# Side-chain substitutions in a minibinder against a Chloroflexota histidine phosphatase family protein

Our target was a histidine phosphatase family protein from Chloroflexota, or possibly one domain of it: MNLVLVRHGETEANLAMRWSGSKDLTITNLTDAGRMQATKLGRWFKDRRFTPTHVYSSPQKRAYDTAQLAGGQWGLSITKMEDLRETGAGIFEGMTWPEIEDQYPKEAELFRDSRNWSFIQDAESEQGRRERGSRVLRYVIDNHSNNDTVVMFAHAGIIQQAVSAIFESPRLWGLAARNTALYEFAIDIEHWDENSSVRSNPTAWRILRFNEQPHLS

Our starting design was this 71-residue minibinder: SEEERDREYAEYIADNLRNTYIEDDGGDPDLDVEIEVEKVIVDGKIDFVLNIKVSFKGKVDILKAPVFRIK

Co-folded model of the target and the binder:
């Protein structure tokens, strides 16, 4: 089966370098450029005659709007999936990094030195993030067949965790995901083993695309 | 040849992965990533695998990720 992960289009928060999280805010709405990115992605899918069998989206507005703009032409239902929400950044949500360093200097130092989310009040824990990424992958394995093509519209943080689950590596959490970028994997449901050395086995899975924006110059 | 095309695609994926860690739009600058493309034979067919070394402040993970064969 093919799994395509897509980050939402540009938001006001992205332009202002503000941390987004699991909530919808005025600053987390798509910009006009973000809507254009999603529309261009939709045209690129159409030009390639790409049609998935199933479409999922984060219930968050920035992701769902991206899914409607990029995938509306497929005529498929878009299933909202709670596990596709952005990872929670707690008290850092809505802030720039300089503002965080000014207001929460101890938490900023501890997080910078360790990347440990437990130092950030109300943030989704490191283990909780990994468990959600693993649940997203397990959902695909349990609910789809080798004939399926699944597209998921989501956010940088949860995409990083899903990719980390596929790779089985705790060090992939720092992956960038460009706005409307594509991550694409081929997964053999019958040969998949999440807990074995088969991660190097090309019969079990393959990378097709990695942080690509083929619809943008 | 088919092998040369598939190796070139694997190198392209490797470059995308390297660039993800150094990009301003979300990469972590404290991560260091080294990648080599390895030819392997699986079921009598040539495949390409990325050998990836990820480092964060002296902590290292070594992993392998297979790349799509171009049809």
């Amino acid at each position: 089966m093919n799994l395509v992960l897509v980050r939402h289009g540009e938001t006001e928060a992205n332009l202002a370098m503000r941390w987004s999280g699991s909530k919808d805010l005025t600053i987390t709405n798509l910009t006009d450029a973000g809507r254009m990115q999603a529309t261009k992605l939709g045209r690129w899918f159409k030009d390639r005659r790409f049609t998935p069998t199933h479409v999922y989206s984060s219930p968050q507005k920035r992701a769902y709007d991206t899914a409607q703009l990029a995938g509306g032409q497929w005529g498929l239902s878009i299933t909202k999936m709670e596990d596709l929400r952005e990872t929670g950044a707690g008290i850092f949500e809505g802030m720039t990094w300089p503002e965080i360093e000014d207001q929460y200097p101890k938490e900023a130092e501890l997080f910078r030195d360790s990347r440990n989310w437990s130092f950030i009040q109300d943030a989704e824990s490191e283990q909780g993030r990994r468990e959600r990424g693993s649940r997203v992958l397990r959902y695909v394995i349990d609910n789809h067949s080798n004939n399926d093509t699944v597209v998921m519209f989501a956010h940088a943080g949860i995409i990083q965790q899903a990719v980390s689950a596929i790779f089985e590596s705790p060090r992939l959490w720092g992956l960038a995901a460009r706005n409307t970028a594509l991550y694409e994997f081929a997964i053999d449901i019958e040969h998949w083993d999440e807990n074995s050395s088969v991660r190097s086995n090309p019969t079990a899975w393959r990378i097709l695309r990695f942080n690509e924006q083929p619809h943008l110059s | 040849s088919e092998e040369e095309r598939d190796r070139e695609y694997a190198e392209y994926i490797a470059d995308n992965l390297r660039n993800t860690y150094i990009e301003d739009d979300g990469g972590d600058p404290d991560l260091d990533v080294e990648i080599e493309v390895e030819k392997v034979i699986v079921d009598g067919k040539i495949d390409f695998v990325l050998n990836i070394k990820v480092s964060f402040k002296g902590k290292v993970d070594i992993l392998k990720a297979p790349v799509f064969r171009i049809k």

The site centred on the target's strand from W205 to E212. Around it lay hydrophobic F167, L175 and P202 and charged D113, R115, R171 and R178. The binder met this surface with its first helix, three strands and loops. As we go, residue numbers above 100 always mean the target, and lower ones the binder.

Nothing here was measured: every structure and outcome is a prediction.

## Y9D/R69K

We begin with Y9D/R69K, which was inferior to the start by the score. In the helix, Y9 had hydrogen-bonded to the backbone of target L208, whereas the shorter aspartate found no lasting partner. K69 removed a positive charge from beside target R206, but any relief was apparently outweighed.

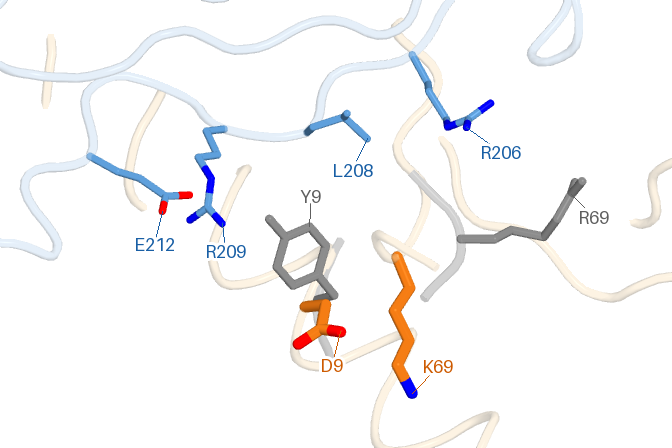
Y9D/R69K near target R206, L208, R209 and E212, with old side chains gray, new ones orange and target residues blue. The close-ups each come from a single predicted structure, whose polar contacts are dashed; some don't hold up in repeat predictions, and the text doesn't count them.

## Y12E/A65I

With Y12E/A65I, the modelled interaction got far weaker than the start's. Helix residue Y12 had packed against and hydrogen-bonded to target E212; glutamate, bearing the same charge as E212, did neither. On strand 3, the bulkier I65 kept target F167 but lost W205, and the binder shifted. Either repulsion or crowding could have been responsible.

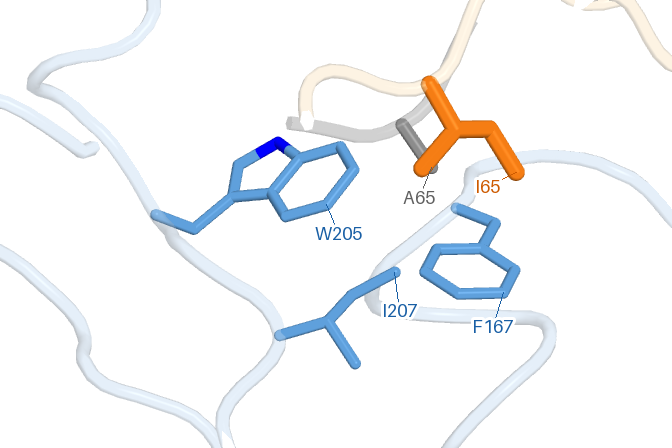
A65I beside target F167, W205 and I207.

## K64F/P66W

K64F/P66W, both on strand 3, scored as far inferior to the start. K64 had rested against target S200, which phenylalanine only grazed. W66 kept the backbone hydrogen bond to I207 but traded W205 for S200 and N201. Binder D25 and D30 also lost their salt bridges, suggesting that the large rings disturbed the wider fit.

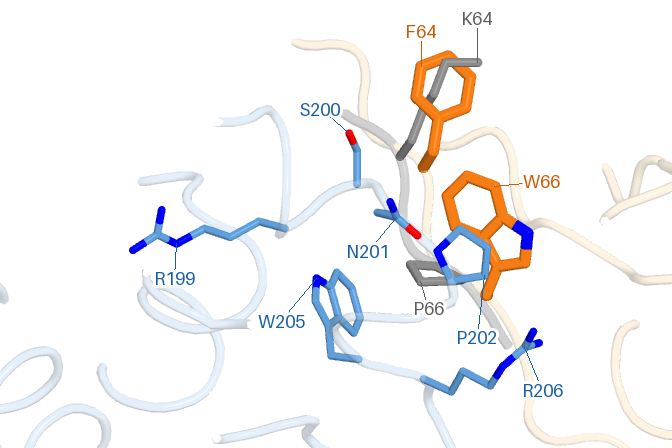
K64F/P66W with target R199 to P202, W205 and R206.

## D30A/P66A

D30A/P66A weakened the modelled interaction relative to the start. Removing the loop's carboxylate at 30 ended a salt bridge to target R115. A66 preserved the backbone bond to I207 but no longer reached W205. So both a larger and a smaller residue lost that tryptophan, hinting that proline had the appropriate shape.

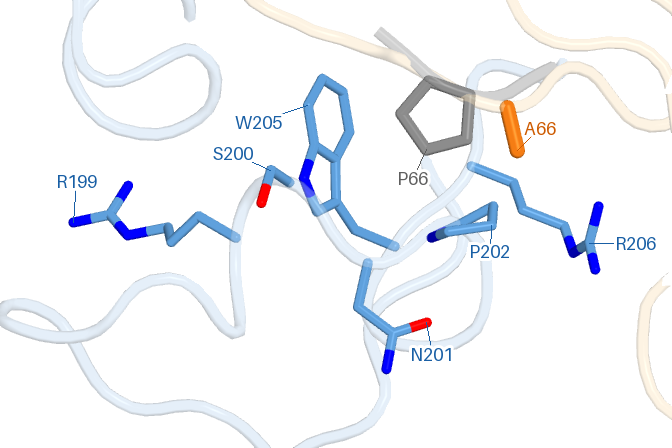
P66A facing target P202, W205, R206 and their neighbours.

## I13W/V67Y

Next came I13W/V67Y, far inferior to the start by the score. I13, in the helix, had lain against target I207 and R209, while V67, just past strand 3, had made a backbone hydrogen bond to R206. The new design could not be placed reliably, so crowding by the aromatic rings was only a guess.

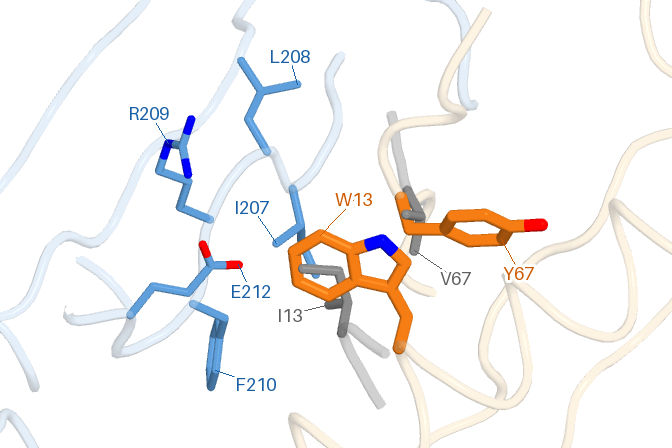
I13W/V67Y along target I207 to F210 and E212.

## Y12M/V67M

For Y12M/V67M, the modelled interaction was much weaker than the start's. Methionine lacks the hydroxyl that Y12 could offer target E212, and also the branching that favours an extended backbone in valine. Either might have mattered, but the pose was too uncertain to tell us.

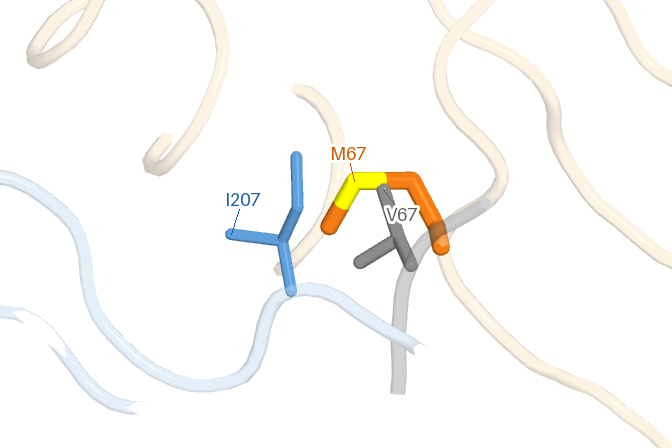
V67M next to target I207.

## G26N/V42H

G26N/V42H came out about level with the start. Loop position 26 went from brushing target A176 to brushing R115. On strand 1, histidine gave up valine's packing against P202 and only skimmed T203. Notice that binder D25 and D30 lost their salt bridges here too, so those bridges were probably dispensable.

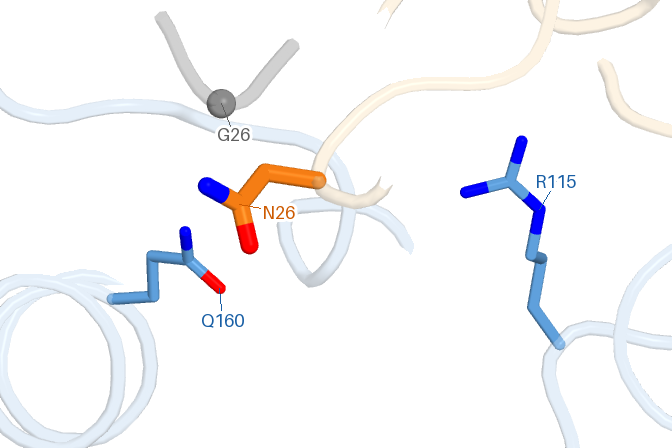
G26N near target R115 and Q160, with the old binder laid onto the new pose.

## L17V/D47Y

With L17V/D47Y the modelled interaction got stronger, and this replaced the start as the best design so far. In the helix, V17 kept target F210 but let go of F167. On strand 2, Y47 stayed against P202 without aspartate's salt bridge to R206.

Elsewhere, binder D24 gained a hydrogen bond to N211 and A65 reached I207, while some other contacts disappeared. Aromatic rings often sit well on proline, a plausible explanation, although neither substitution was tested alone.

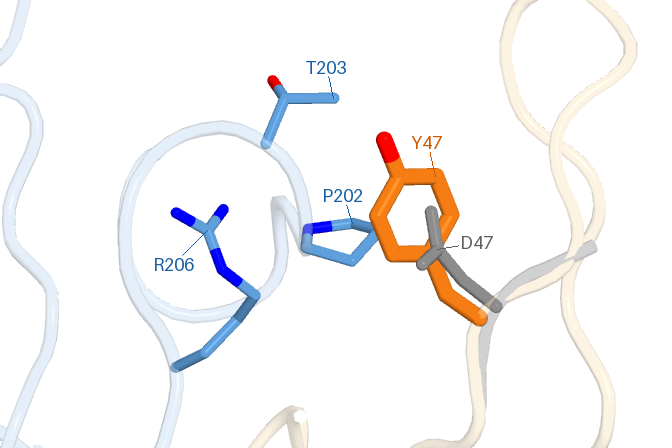
D47Y with target P202, T203 and R206.

## V42H/Y47K

Adding V42H/Y47K gave a design inferior by the score to the best so far. H42 hydrogen-bonded to target N201 and T203, and both positions still packed against P202, so the contacts offered no clear explanation. Perhaps a flexible, positive lysine was a poor replacement for a ring near target R206.

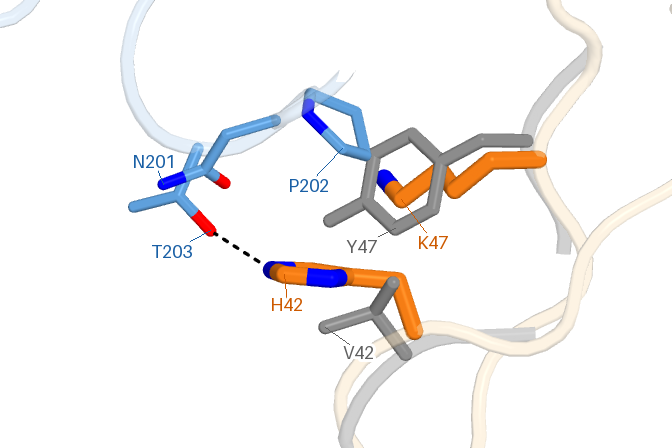
V42H/Y47K at target N201, P202 and T203.

## I52Y/D61Q

I52Y/D61Q left the modelled interaction far weaker than in the best design so far. On strand 2, tyrosine packed against target F167, which isoleucine had scarcely reached. On strand 3, however, neutral glutamine lost aspartate's packing and salt bridge with R171. The missing charge, the added bulk or both may have hurt.

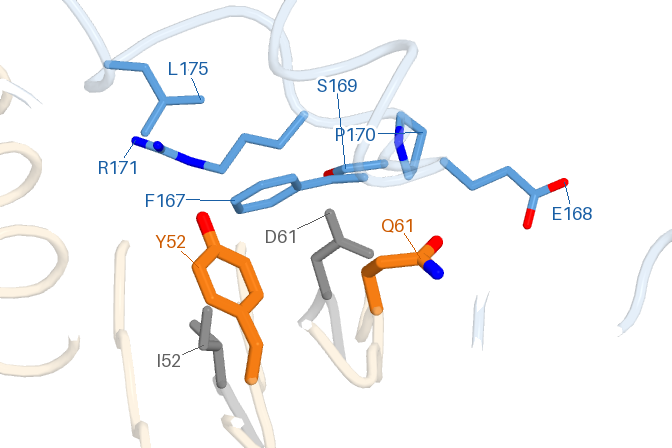
I52Y/D61Q around target F167 to R171 and L175.

## Y12M/V67Y

By the score, Y12M/V67Y was far inferior to the best design so far. Beforehand, Y12 had leaned on target E212, and V67 had only lightly touched R206 and I207. Afterwards, no trustworthy pose emerged. This had now happened with each replacement of V67, although always alongside a helix substitution.

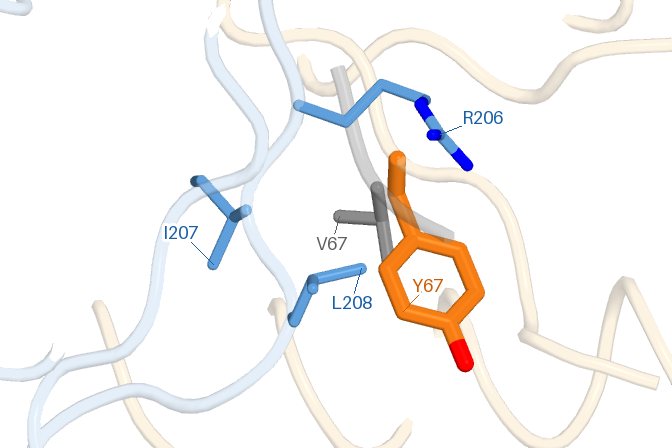
V67Y beside target R206, I207 and L208.

## D24G/F68L

D24G/F68L proved superior by the score and joined L17V/D47Y in the best design so far. Glycine, near the helix end, surrendered aspartate's bonds to target R178 and N211. Loop residue L68 reproduced phenylalanine's packing against R206 and L208 and its backbone bond to I207.

The new contacts appeared elsewhere: binder T20 made a backbone hydrogen bond with A176, and Y12 and N16 hydrogen-bonded to E212. Possibly the smaller residues let the helix settle more favourably.

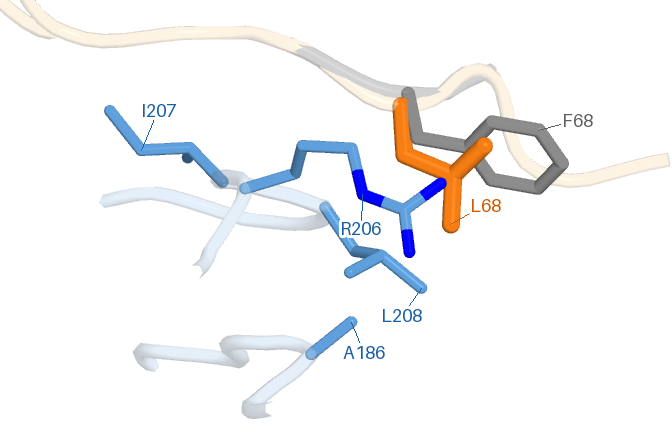
F68L among target A186, R206, I207 and L208.

## D25Y/L68E

On that background, D25Y/L68E strengthened the modelled interaction and became the best design so far. At the helix end, Y25 still lay against target R115, with a backbone hydrogen bond in place of a salt bridge. E68 retained leucine's contacts and added a salt bridge to R206. Arginine can pair with either an aromatic face or a carboxylate, so both substitutions may have contributed.

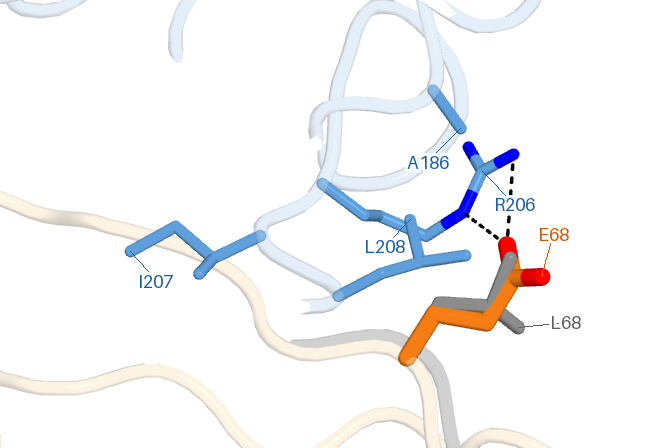
L68E among target A186, R206, I207 and L208.

## E23V/L63V

E23V/L63V made no appreciable difference by the score, so the best design so far stood. Helix position 23 exchanged a salt bridge with target R178 for packing against A176, while position 63 on strand 3 moved from L172 to F167. These looked like roughly even trades.

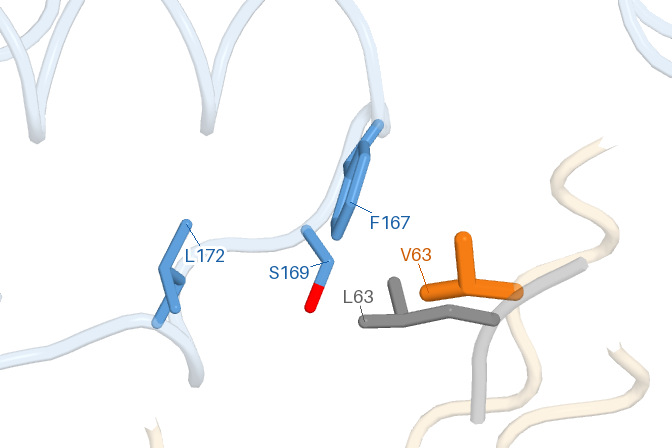
L63V near target F167, S169 and L172.

## T20S/Y47F

After T20S/Y47F, the modelled interaction was about as strong as before, and neither substitution was kept. Serine held on to target A176 and F210 but lost threonine's contacts with L175 and N211. F47 retained P202 and R206 and added T203, suggesting that the ring mattered more than tyrosine's hydroxyl.

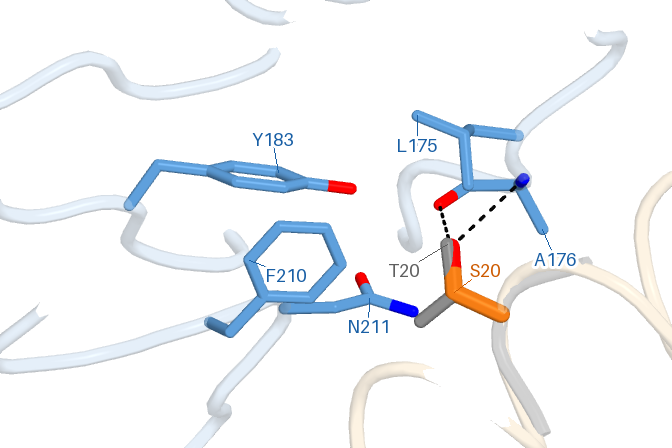
T20S with target L175, A176, Y183, F210 and N211.

## Y25F/G26N

Y25F/G26N roughly tied with the best design so far and was not carried forward. Phenylalanine preserved the packing and backbone hydrogen bond with target R115 and also met G174. N26, like glycine, hardly reached R115. Here too, the hydroxyl seemed unnecessary.

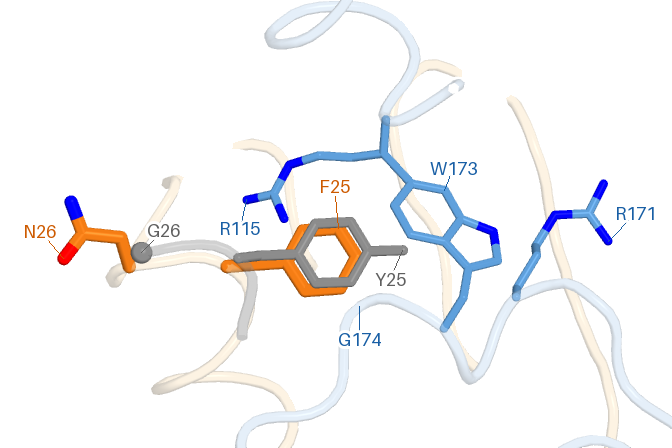
Y25F/G26N near target R115, R171, W173 and G174.

## L17V/D24G/D25Y/D47Y/F68E

The best design overall carried L17V/D24G/D25Y/D47Y/F68E. It was far superior to the start by the score, and its interface was predicted with confidence.

Its sequence was: SEEERDREYAEYIADNVRNTYIEGYGGDPDLDVEIEVEKVIVDGKIYFVLNIKVSFKGKVDILKAPVERIK

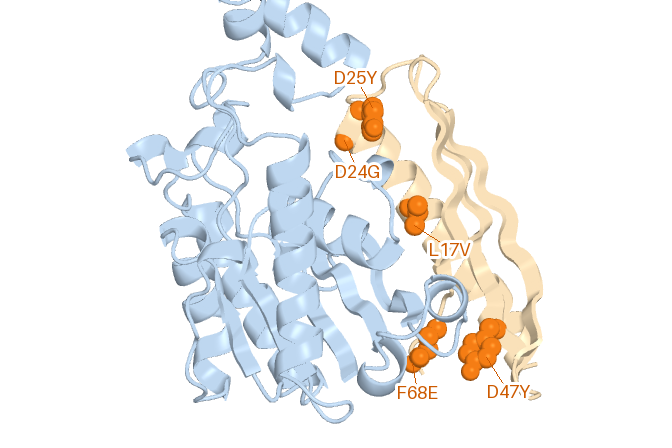
The final complex, with the target pale blue, the binder pale orange and side chains differing from the start as orange spheres.

So what did this target want from a binder? The predictions favoured holding its W205 to E212 strand with two binder segments. From the helix, Y9, Y12, N16 and T20 supplied hydrogen bonds, while aliphatic I13 and V17 covered target I207 and F210. From strand 3 and the following loop, compact A65 and P66 fitted against W205, and the backbones of 66 and 68 paired with I207.

Around that core, they favoured aromatic rings at 47, against target P202, and at 25, against R115, with tyrosine or phenylalanine apparently serving equally. Acids at 68 and 61 lay against R206 and R171, and glycine was accommodated at 24.

They disfavoured designs that replaced Y9, Y12, P66 or V67, enlarged 13 or 65, put lysine at 47, or combined a bulkier 52 with a neutral 61. Because substitutions always came in pairs, each preference for a single position remains an inference.